The target was an FHA domain protein from Butyrivibrio crossotus.

Target sequence: MDSESLNKRGYIEGIRGVYAGYIIELEQGEQLIIGSSGSEANLVIRSDNVSSMHCVITCNGIVGSYIVTDFSKEGTYLSDGTRLSYGNPAIVPANTIVYIGDIENAFKVR

Starting nanobody, numbered sequentially along the chain: DVQLQASGGGSVQAGGSLRLSCVASQNIFLRSTVGWYRQVPGSQRERVALILVEYIRYAGSVEGRFTISRDNAKNSIYLQMNNLKPEDSAVYYCRALPRTAYWGQGTQVTVSS

This is the structural model for those sequences.
């Protein structure tokens, strides 16, 4: 990471599932759209427990803050036990684990 | 402490093509996210393309003209650049997250009109 990218990019780490061990880099304003359909999502998880367009994660340019918005049938859950309200953007602090549908698909916002 | 080496740059006329390569030590690209970036002197480094598994992103200015790809057997990542324009002239860099912490040397691309 160089000084030009400081405080402008987000990083999302795959914890469990097909993306485990990967780091996803987000530019400010770039949307990570997670879902089971490649026509609706840019990060695809092919699972019956994941909606075709499940949730959207963005970074807000402040280190340690992410915005997660749920659009799913199955739910988007935070590591503190919270189930996100459908359609409501939620501010999610760094080091929170986000579960997509169930515990088998997990990402850590860094 | 692994560095990636970007190569394949050069001078071409507008409309031309170049293929950049990024080669690393064995197995670095397995479970790595790889990005191509470019920088013109006096400007901030711009992300051009990013790839992991099926997730691929391009800068809007290069979408449809550039293609990022990987060859796991050769431990290599490529950037195919077609229909090059003078504004694509820059030093191009590659980086693999999380394995590389520092920018290596880039490869110069110069597109003349």
């Amino acid at each position: 990471m160089d000084s030009e990218s400081l405080n402008k990019r987000g990083y999302i780490e795959g914890i469990r599932g097909v993306y485990a061990g990967y780091i996803i880099e987000l530019e400010q304003g770039e949307q990570l759209i997670i879902g089971s359909s490649g026509s609706e999502a840019n990060l695809v998880i092919r699972s019956d427990n994941v909606s075709s367009m499940h949730c959207v994660i963005t970074c807000n340019g402040i280190v340690g803050s992410y915005i997660v918005t749920d659009f799913s049938k199955e739910g988007t859950y935070l590591s503190d036990g919270t189930r996100l309200s459908y359609g409501n953007p939620a501010i999610v602090p760094a080091n929170t684990i986000v579960y997509i549908g169930d515990i088998e698909n997990a990402f850590k916002v860094r | 402490d692994v560095q990636l080496q970007a190569s394949g740059g050069g001078s071409v006329q507008a409309g031309g093509s170049l293929r950049l390569s990024c080669v690393a030590s064995q197995n670095i690209f397995l479970r790595s996210t790889v990005g191509w970036y470019r920088q013109v002197p006096g400007s901030q480094r711009e992300r051009v393309a990013l790839i992991l598994v099926e997730y691929i992103r391009y800068a809007g200015s290069v979408e449809g003209r550039f293609t990022i790809s990987r060859d796991n057997a050769k431990n290599s990542i490529y950037l195919q650049m077609n229909n090059l324009k003078p504004e694509d002239s820059a030093v191009y860099y590659c980086r693999a997250l999380p394995r590389t912490a520092y920018w290596g040397q880039g490869t110069q691309v110069t597109v003349s009109s």

All structures and binding effects were predicted by computer rather than measured.

## Candidate 1: R31T, L52K, Y55F

R31T, L52K and Y55F, when placed in the starting design (the initial reference), were predicted to shift binding very unfavorably. No reliable pose emerged. Binder Arg31 had rested against target Tyr22, while Leu52 and Tyr55 in CDR2 had covered a largely hydrophobic patch around target Ile24. Placing a charged lysine there may have been costly, but the mutations could not be judged separately.

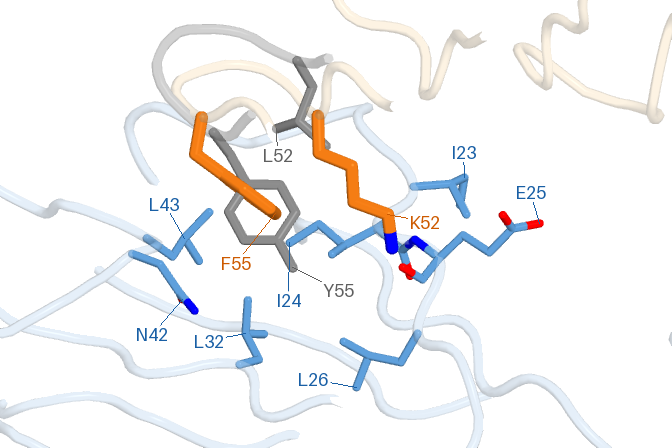
L52K and Y55F, laid onto the earlier pose near target Ile24, Leu32 and Leu43, with old side chains in gray, new ones in orange and target residues in blue. Dashes in these pictures mark polar contacts in a single prediction; some don't hold up in repeat predictions, and the text doesn't count them.

## Candidate 2: V53L

In the V53L variant, the predicted interaction with the target was strengthened. This CDR2 position packed against target Tyr19 and Tyr22 both before and after, and the longer leucine probably covered their rings more fully. Binder Arg57 lost its packing against target Glu30 but kept the salt bridge. This candidate became the reference.

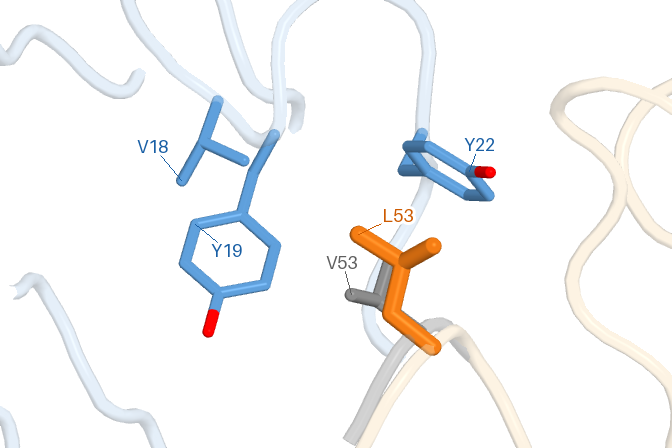
V53L beside target Val18, Tyr19 and Tyr22.

## Candidate 3: L30S

The L30S mutant was expected to bind about as well as the reference. Binder Leu30, in CDR1, had made no persistent contact, whereas Ser30 formed a backbone hydrogen bond to target Tyr22. The new bond brought no evident gain, and the mutation was not retained.

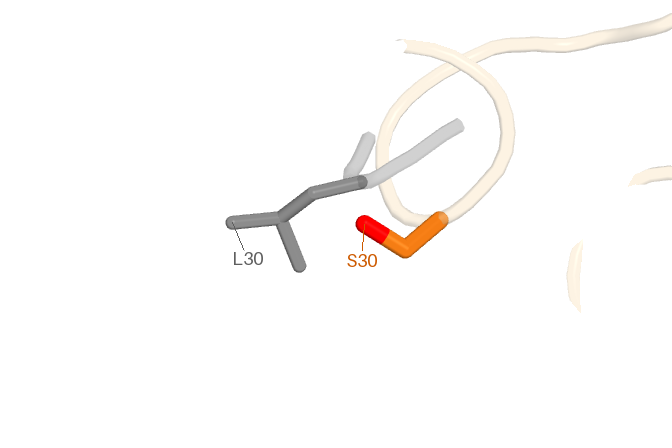
L30S, with no target residue close enough to be drawn.

## Candidate 4: R31M, L97K, P98L

The model estimated that R31M, L97K and P98L together greatly diminished binding. The complex could not be placed with confidence. Binder Arg31 had only grazed the target, but in CDR3, Leu97 had packed against target Tyr11, Ile23 and Glu25, and Pro98 against Ile23. Disturbing this mostly nonpolar contact was a plausible, though unisolated, cause.

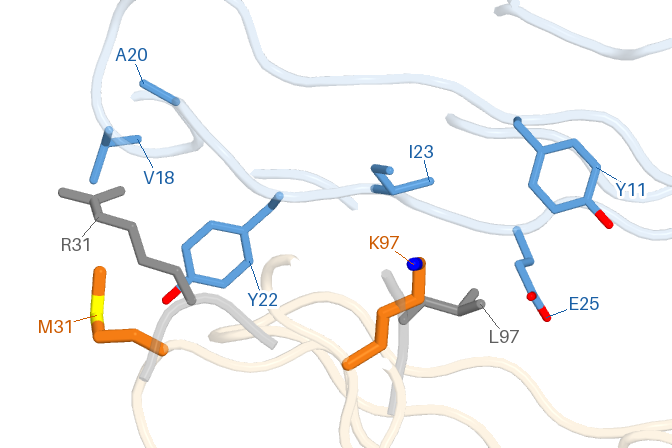
L97K and R31M with target Tyr11, Tyr22, Ile23 and Glu25.

## Candidate 5: L53F

L53F, when placed in the reference, left predicted binding about where it was. Like leucine, phenylalanine lay against target Tyr19 and Tyr22, but binder Leu52 lost contact with target Tyr19, and binder Leu97 with target Tyr11. Any benefit from the ring may have been offset by these losses, and Leu53 was kept.

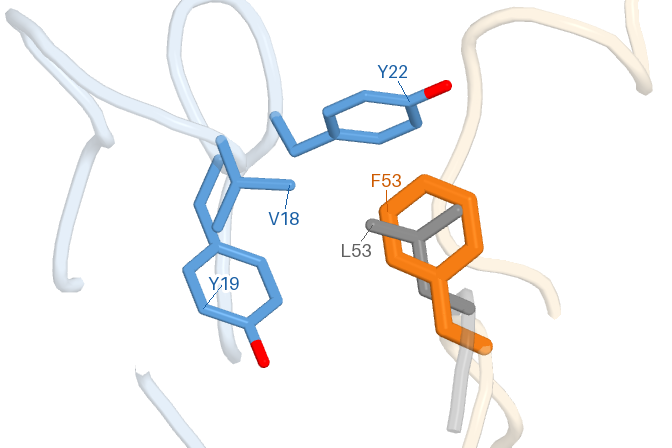
L53F beside target Val18, Tyr19 and Tyr22.

## Candidate 6: S32D, T33R, L53V

In the S32D, T33R, L53V variant, the modelled interaction was severely weakened. No dependable pose was found. Binder Ser32 had only brushed target Tyr22, while Thr33 had hydrogen-bonded to the backbone of target Ile23. Because Val53 had supported a complex in the starting design, suspicion fell on the new CDR1 charges, especially a long arginine so near the target's main chain.

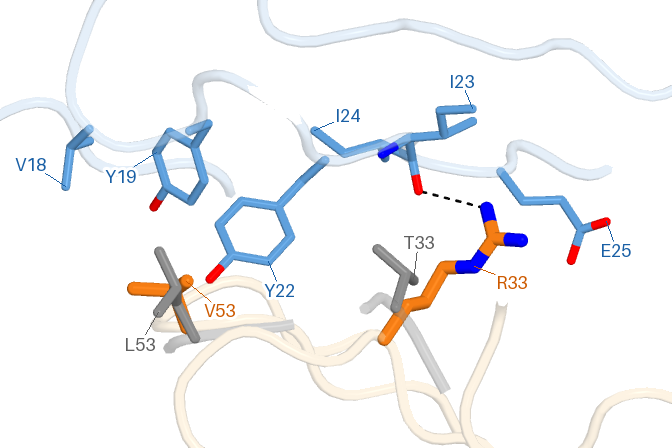
L53V and T33R with target Tyr19, Tyr22, Ile23 and Ile24.

## Candidate 7: R31H

The R31H mutant was predicted to bind much as the reference did. Binder Arg31 had skimmed target Ala20, Gly21 and Tyr22, and histidine stayed in similarly light contact with Gly21 and Tyr22. The position appeared peripheral, with little need for arginine's length or charge. The reference was unchanged.

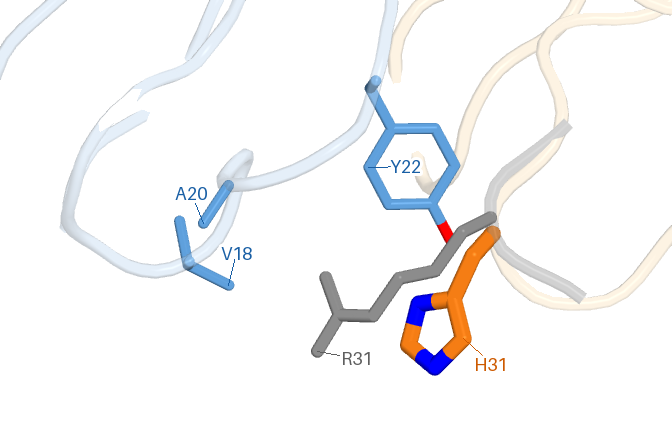
R31H near target Val18, Ala20 and Tyr22.

## Candidate 8: S32E, L52Y, L53T

The model estimated that S32E, L52Y and L53T sharply reduced binding. It gave no trustworthy pose. Binder Leu52 and Leu53 had both packed against target Tyr19 and Tyr22, with Leu52 also reaching Ile24. Added bulk at 52, a smaller polar residue at 53 or a charge at the marginal position 32 could each have contributed.

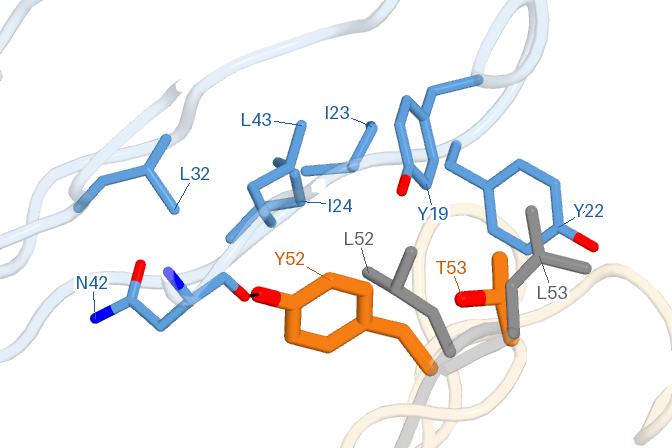
L52Y and L53T with target Tyr19, Tyr22 and Ile24.

## Candidate 9: R57N

R57N, when introduced into the reference, caused a large unfavorable shift in predicted binding. Binder Arg57, in CDR2, had formed a salt bridge with target Glu30, whereas asparagine offered a neutral hydrogen bond and packing. Binder Arg47 also lost its salt bridge to target Glu27. Gains from binder Tyr55 (a hydrogen bond to Glu30) and Arg95 (a salt bridge to target Glu25) did not compensate, suggesting that this acidic surface favored a positive charge at 57.

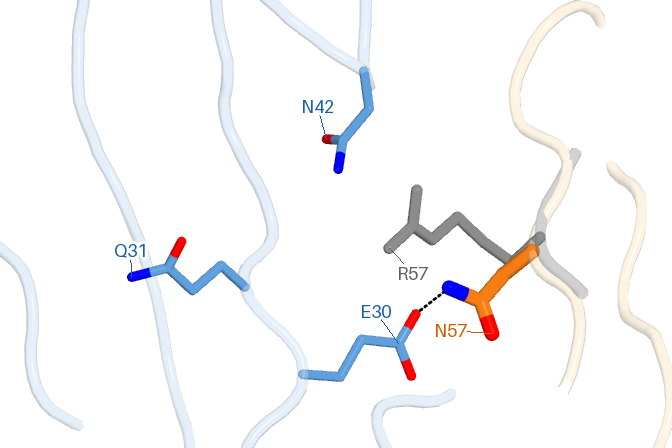
R57N beside target Glu30, Gln31 and Asn42.

## Candidate 10: R57Y

In the R57Y variant, the computed interaction was greatly weakened. No convincing pose remained. Tyrosine, although large and able to donate a hydrogen bond, could not reproduce the salt bridge to target Glu30. Two very different neutral replacements had now fared poorly, pointing to charge as the useful property of binder Arg57.

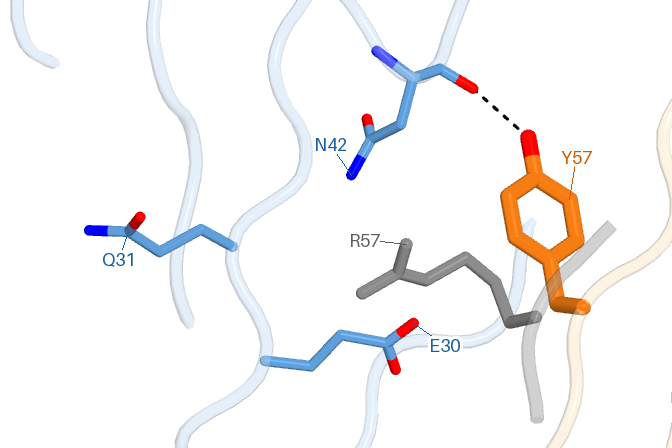
R57Y beside target Glu30, Gln31 and Asn42.

## Candidate 11: L50V

The L50V mutant was expected to bind less avidly than the reference. Binder Leu50, in CDR2, had packed against target Glu25, while valine made no lasting contact, presumably because it was too short. Binder Arg95 gained a salt bridge to the same glutamate, but this did not make up the difference. Leu50 was kept.

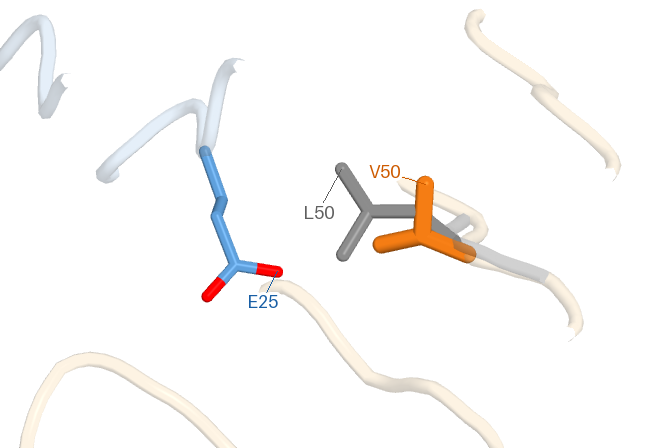
L50V near target Glu25.

## Candidate 12: L30S, T33S, L52V

The model estimated that L30S, T33S and L52V together boosted binding. Binder Ser30 again formed a backbone hydrogen bond to target Tyr22, Ser33 preserved the bond to the backbone of target Ile23, and Val52 still packed against target Tyr19, Tyr22 and Ile24. Nearby, binder Leu53 reached target Val18, and binder Tyr55 gained packing and a backbone hydrogen bond with Tyr19. Binder Leu50 and Leu97 lost their packing against target Glu25, as did Pro98 against Ile23.

The smaller side chains may have let CDR2 settle closer. L30S alone had been neutral, but the individual contributions in this combination were unresolved. This candidate became the reference with all three mutations.

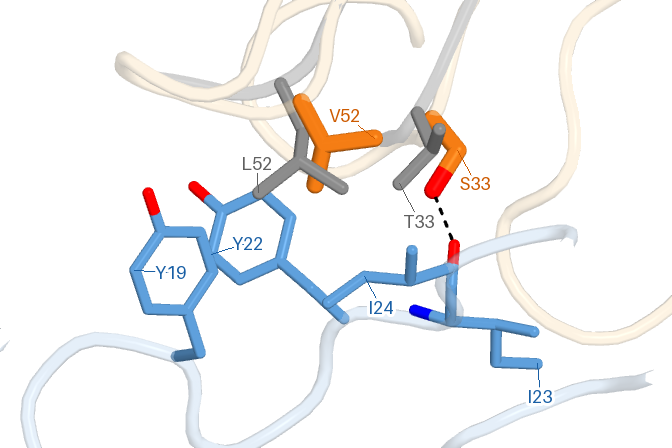
L52V and T33S with target Tyr19, Tyr22, Ile23 and Ile24.

## Candidate 13: P98G

P98G, when placed in the reference, shifted predicted binding favorably. Binder Pro98 had been in only faint contact with target Gly21 and Ile23, and glycine merely brushed Ile23. Binder Tyr55 lost its backbone hydrogen bond to target Tyr19. The contacts did not explain the gain, although removing proline's constraint may have relaxed CDR3. The mutation was carried into the reference.

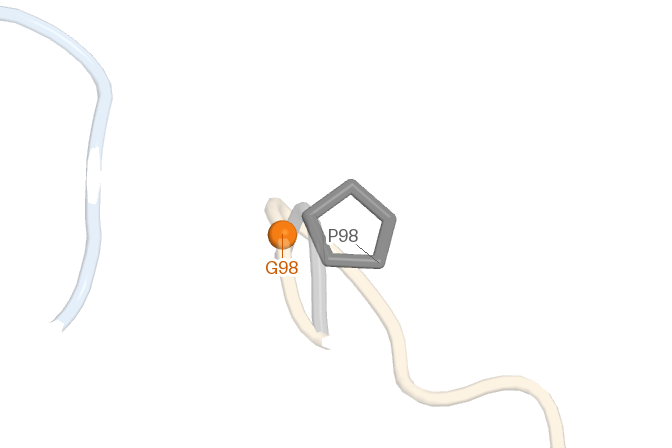
P98G, with no target residue close enough to be drawn.

## Candidate 14: S33K, L50A, L53V

In the S33K, L50A, L53V variant, the predicted interaction was far weaker. The binder found no well-defined pose. Lysine replaced the small serine bonded to the backbone of target Ile23, alanine shortened a residue lightly touching target Glu25, and valine shortened one packed against target Val18, Tyr19 and Tyr22. The result echoed candidate 6, although neither isolated the long basic residue at 33.

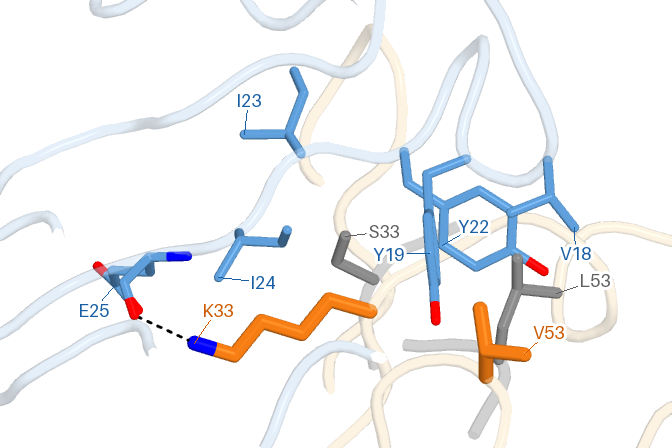
S33K and L53V with target Val18, Tyr19, Tyr22 and Ile23.

## Candidate 15: R31D, V34G, R99S

The R31D, V34G, R99S mutant was expected to bind about as avidly as the reference. Binder Asp31 grazed target Gly21 and Tyr22 as arginine had, and binder positions 34 and 99 made no persistent contact before or after. Tolerance of a charge reversal supported a peripheral role for position 31. None of the mutations was retained.

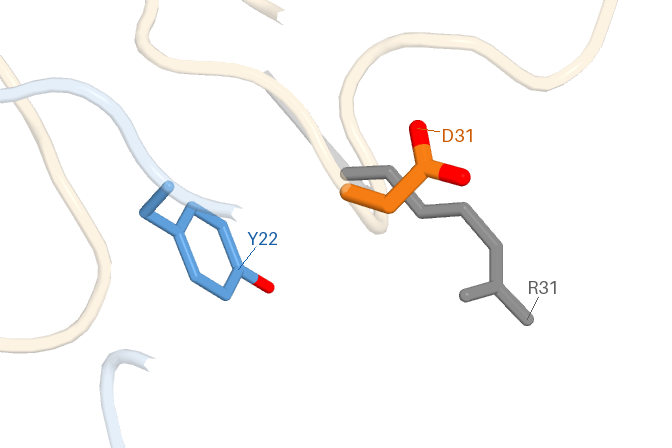
R31D near target Tyr22.

## Candidate 16: V52R

The model estimated that V52R drastically diminished binding. It produced no credible pose. Binder Val52 had nestled against target Tyr19, Tyr22 and Ile24, a site that probably had neither room for arginine nor a way to satisfy its charge. Lysine at this position could have posed the same problem in candidate 1.

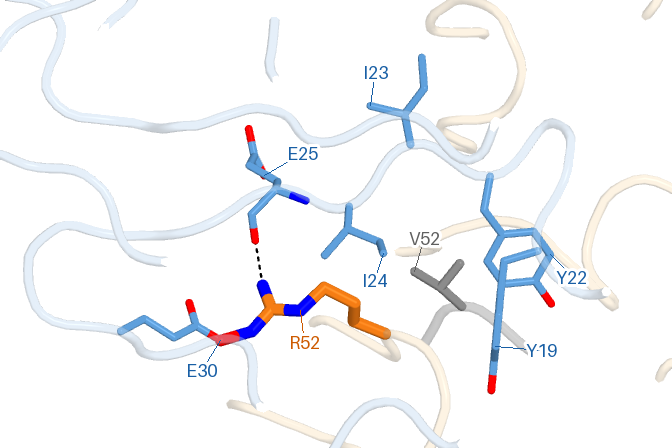
V52R with target Tyr19, Tyr22, Ile24 and Glu25.

## Candidate 17: Y55A

Y55A, when introduced into the reference, shifted computed binding very unfavorably. Binder Tyr55 had packed against target Tyr19, Ile24, Leu32, Asn42 and Leu43, whereas alanine only skimmed Tyr19, Asn42 and Leu43. The salt bridges from binder Arg47 to target Glu27 and from binder Glu54 to target Arg46 also disappeared. New packing of binder Tyr37 and Arg57 against target Glu25 and Glu30, respectively, did not compensate. The ring appeared to be a central anchor.

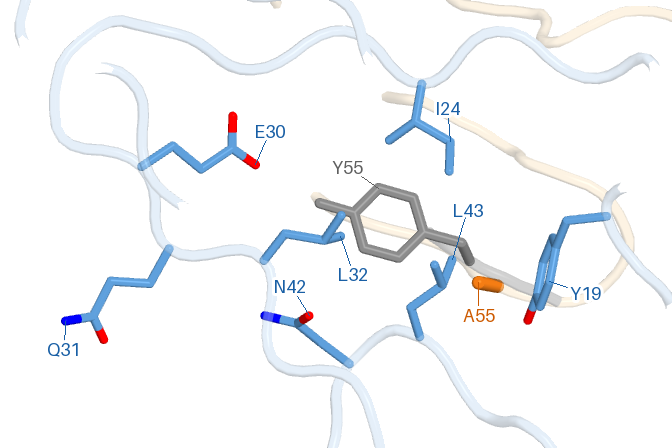
Y55A with target Tyr19, Ile24, Leu32, Asn42 and Leu43.

## Candidate 18: V52Y

In the V52Y variant, the modelled interaction was greatly weakened. No stable placement was identified. Tyrosine was uncharged, yet it too was a poor substitute for binder Val52 against target Tyr19, Tyr22 and Ile24. Together with V52R and candidate 8, this suggested a site too tight for bulky side chains.

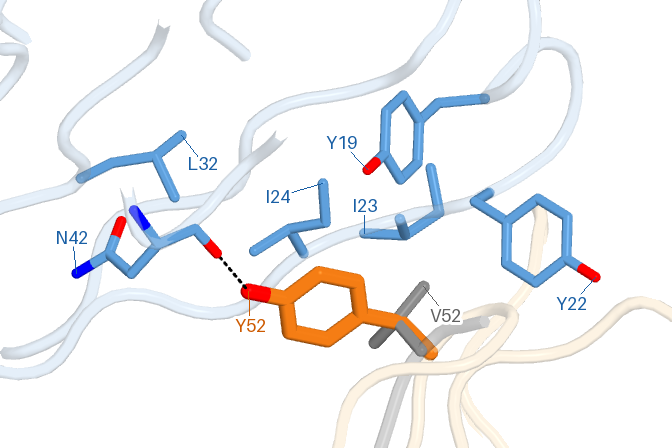
V52Y with target Tyr19, Tyr22 and Ile24.

## The final design

Candidate 13 was the best overall. It carried L30S, T33S, L52V, V53L and P98G, and was predicted to bind far better than the starting design, through a confidently modelled interface.

Final sequence: DVQLQASGGGSVQAGGSLRLSCVASQNIFSRSSVGWYRQVPGSQRERVALIVLEYIRYAGSVEGRFTISRDNAKNSIYLQMNNLKPEDSAVYYCRALGRTAYWGQGTQVTVSS

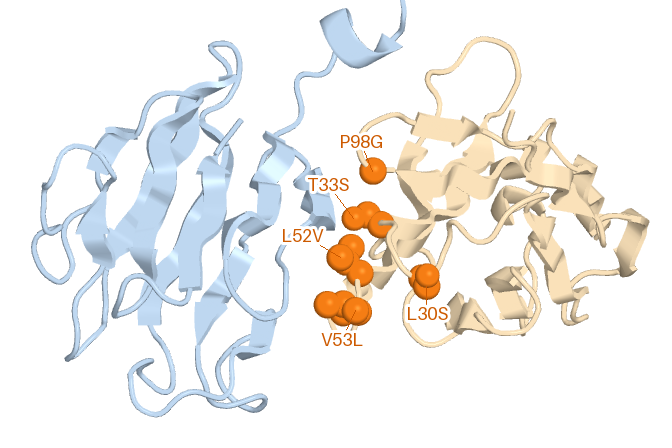
The final complex, with the target in pale blue, the binder in pale orange and side chains that differ from the start as orange spheres.

The predictions favored a close hydrophobic fit between CDR2 and the target patch formed by Val18, Tyr19, Tyr22, Ile24, Leu32 and Leu43. On the binder, this meant a compact aliphatic residue at 52, leucine or phenylalanine rather than valine at 53, and the large ring of Tyr55.

They also favored positive charge opposite the target's acidic Glu25, Glu27 and Glu30, most clearly at binder Arg57. Binder Arg47 and Arg95 formed further salt bridges there, although Arg95 lay close to the like-charged target Arg9. Binder Tyr37 hydrogen-bonded to target Glu25, and binder Glu54 paired with target Arg46. These four binder positions were never mutated, so their importance was inferred from contacts alone.

Around target Ile23, the best design used a small hydroxyl-bearing residue at binder position 33, leucine at 97 and glycine at 98, while position 31 tolerated varied chemistry. The predictions argued against bulk or positive charge at 52, truncation of Tyr55, neutral replacements for Arg57, shortening of Leu50 and, less certainly, long basic residues at 33.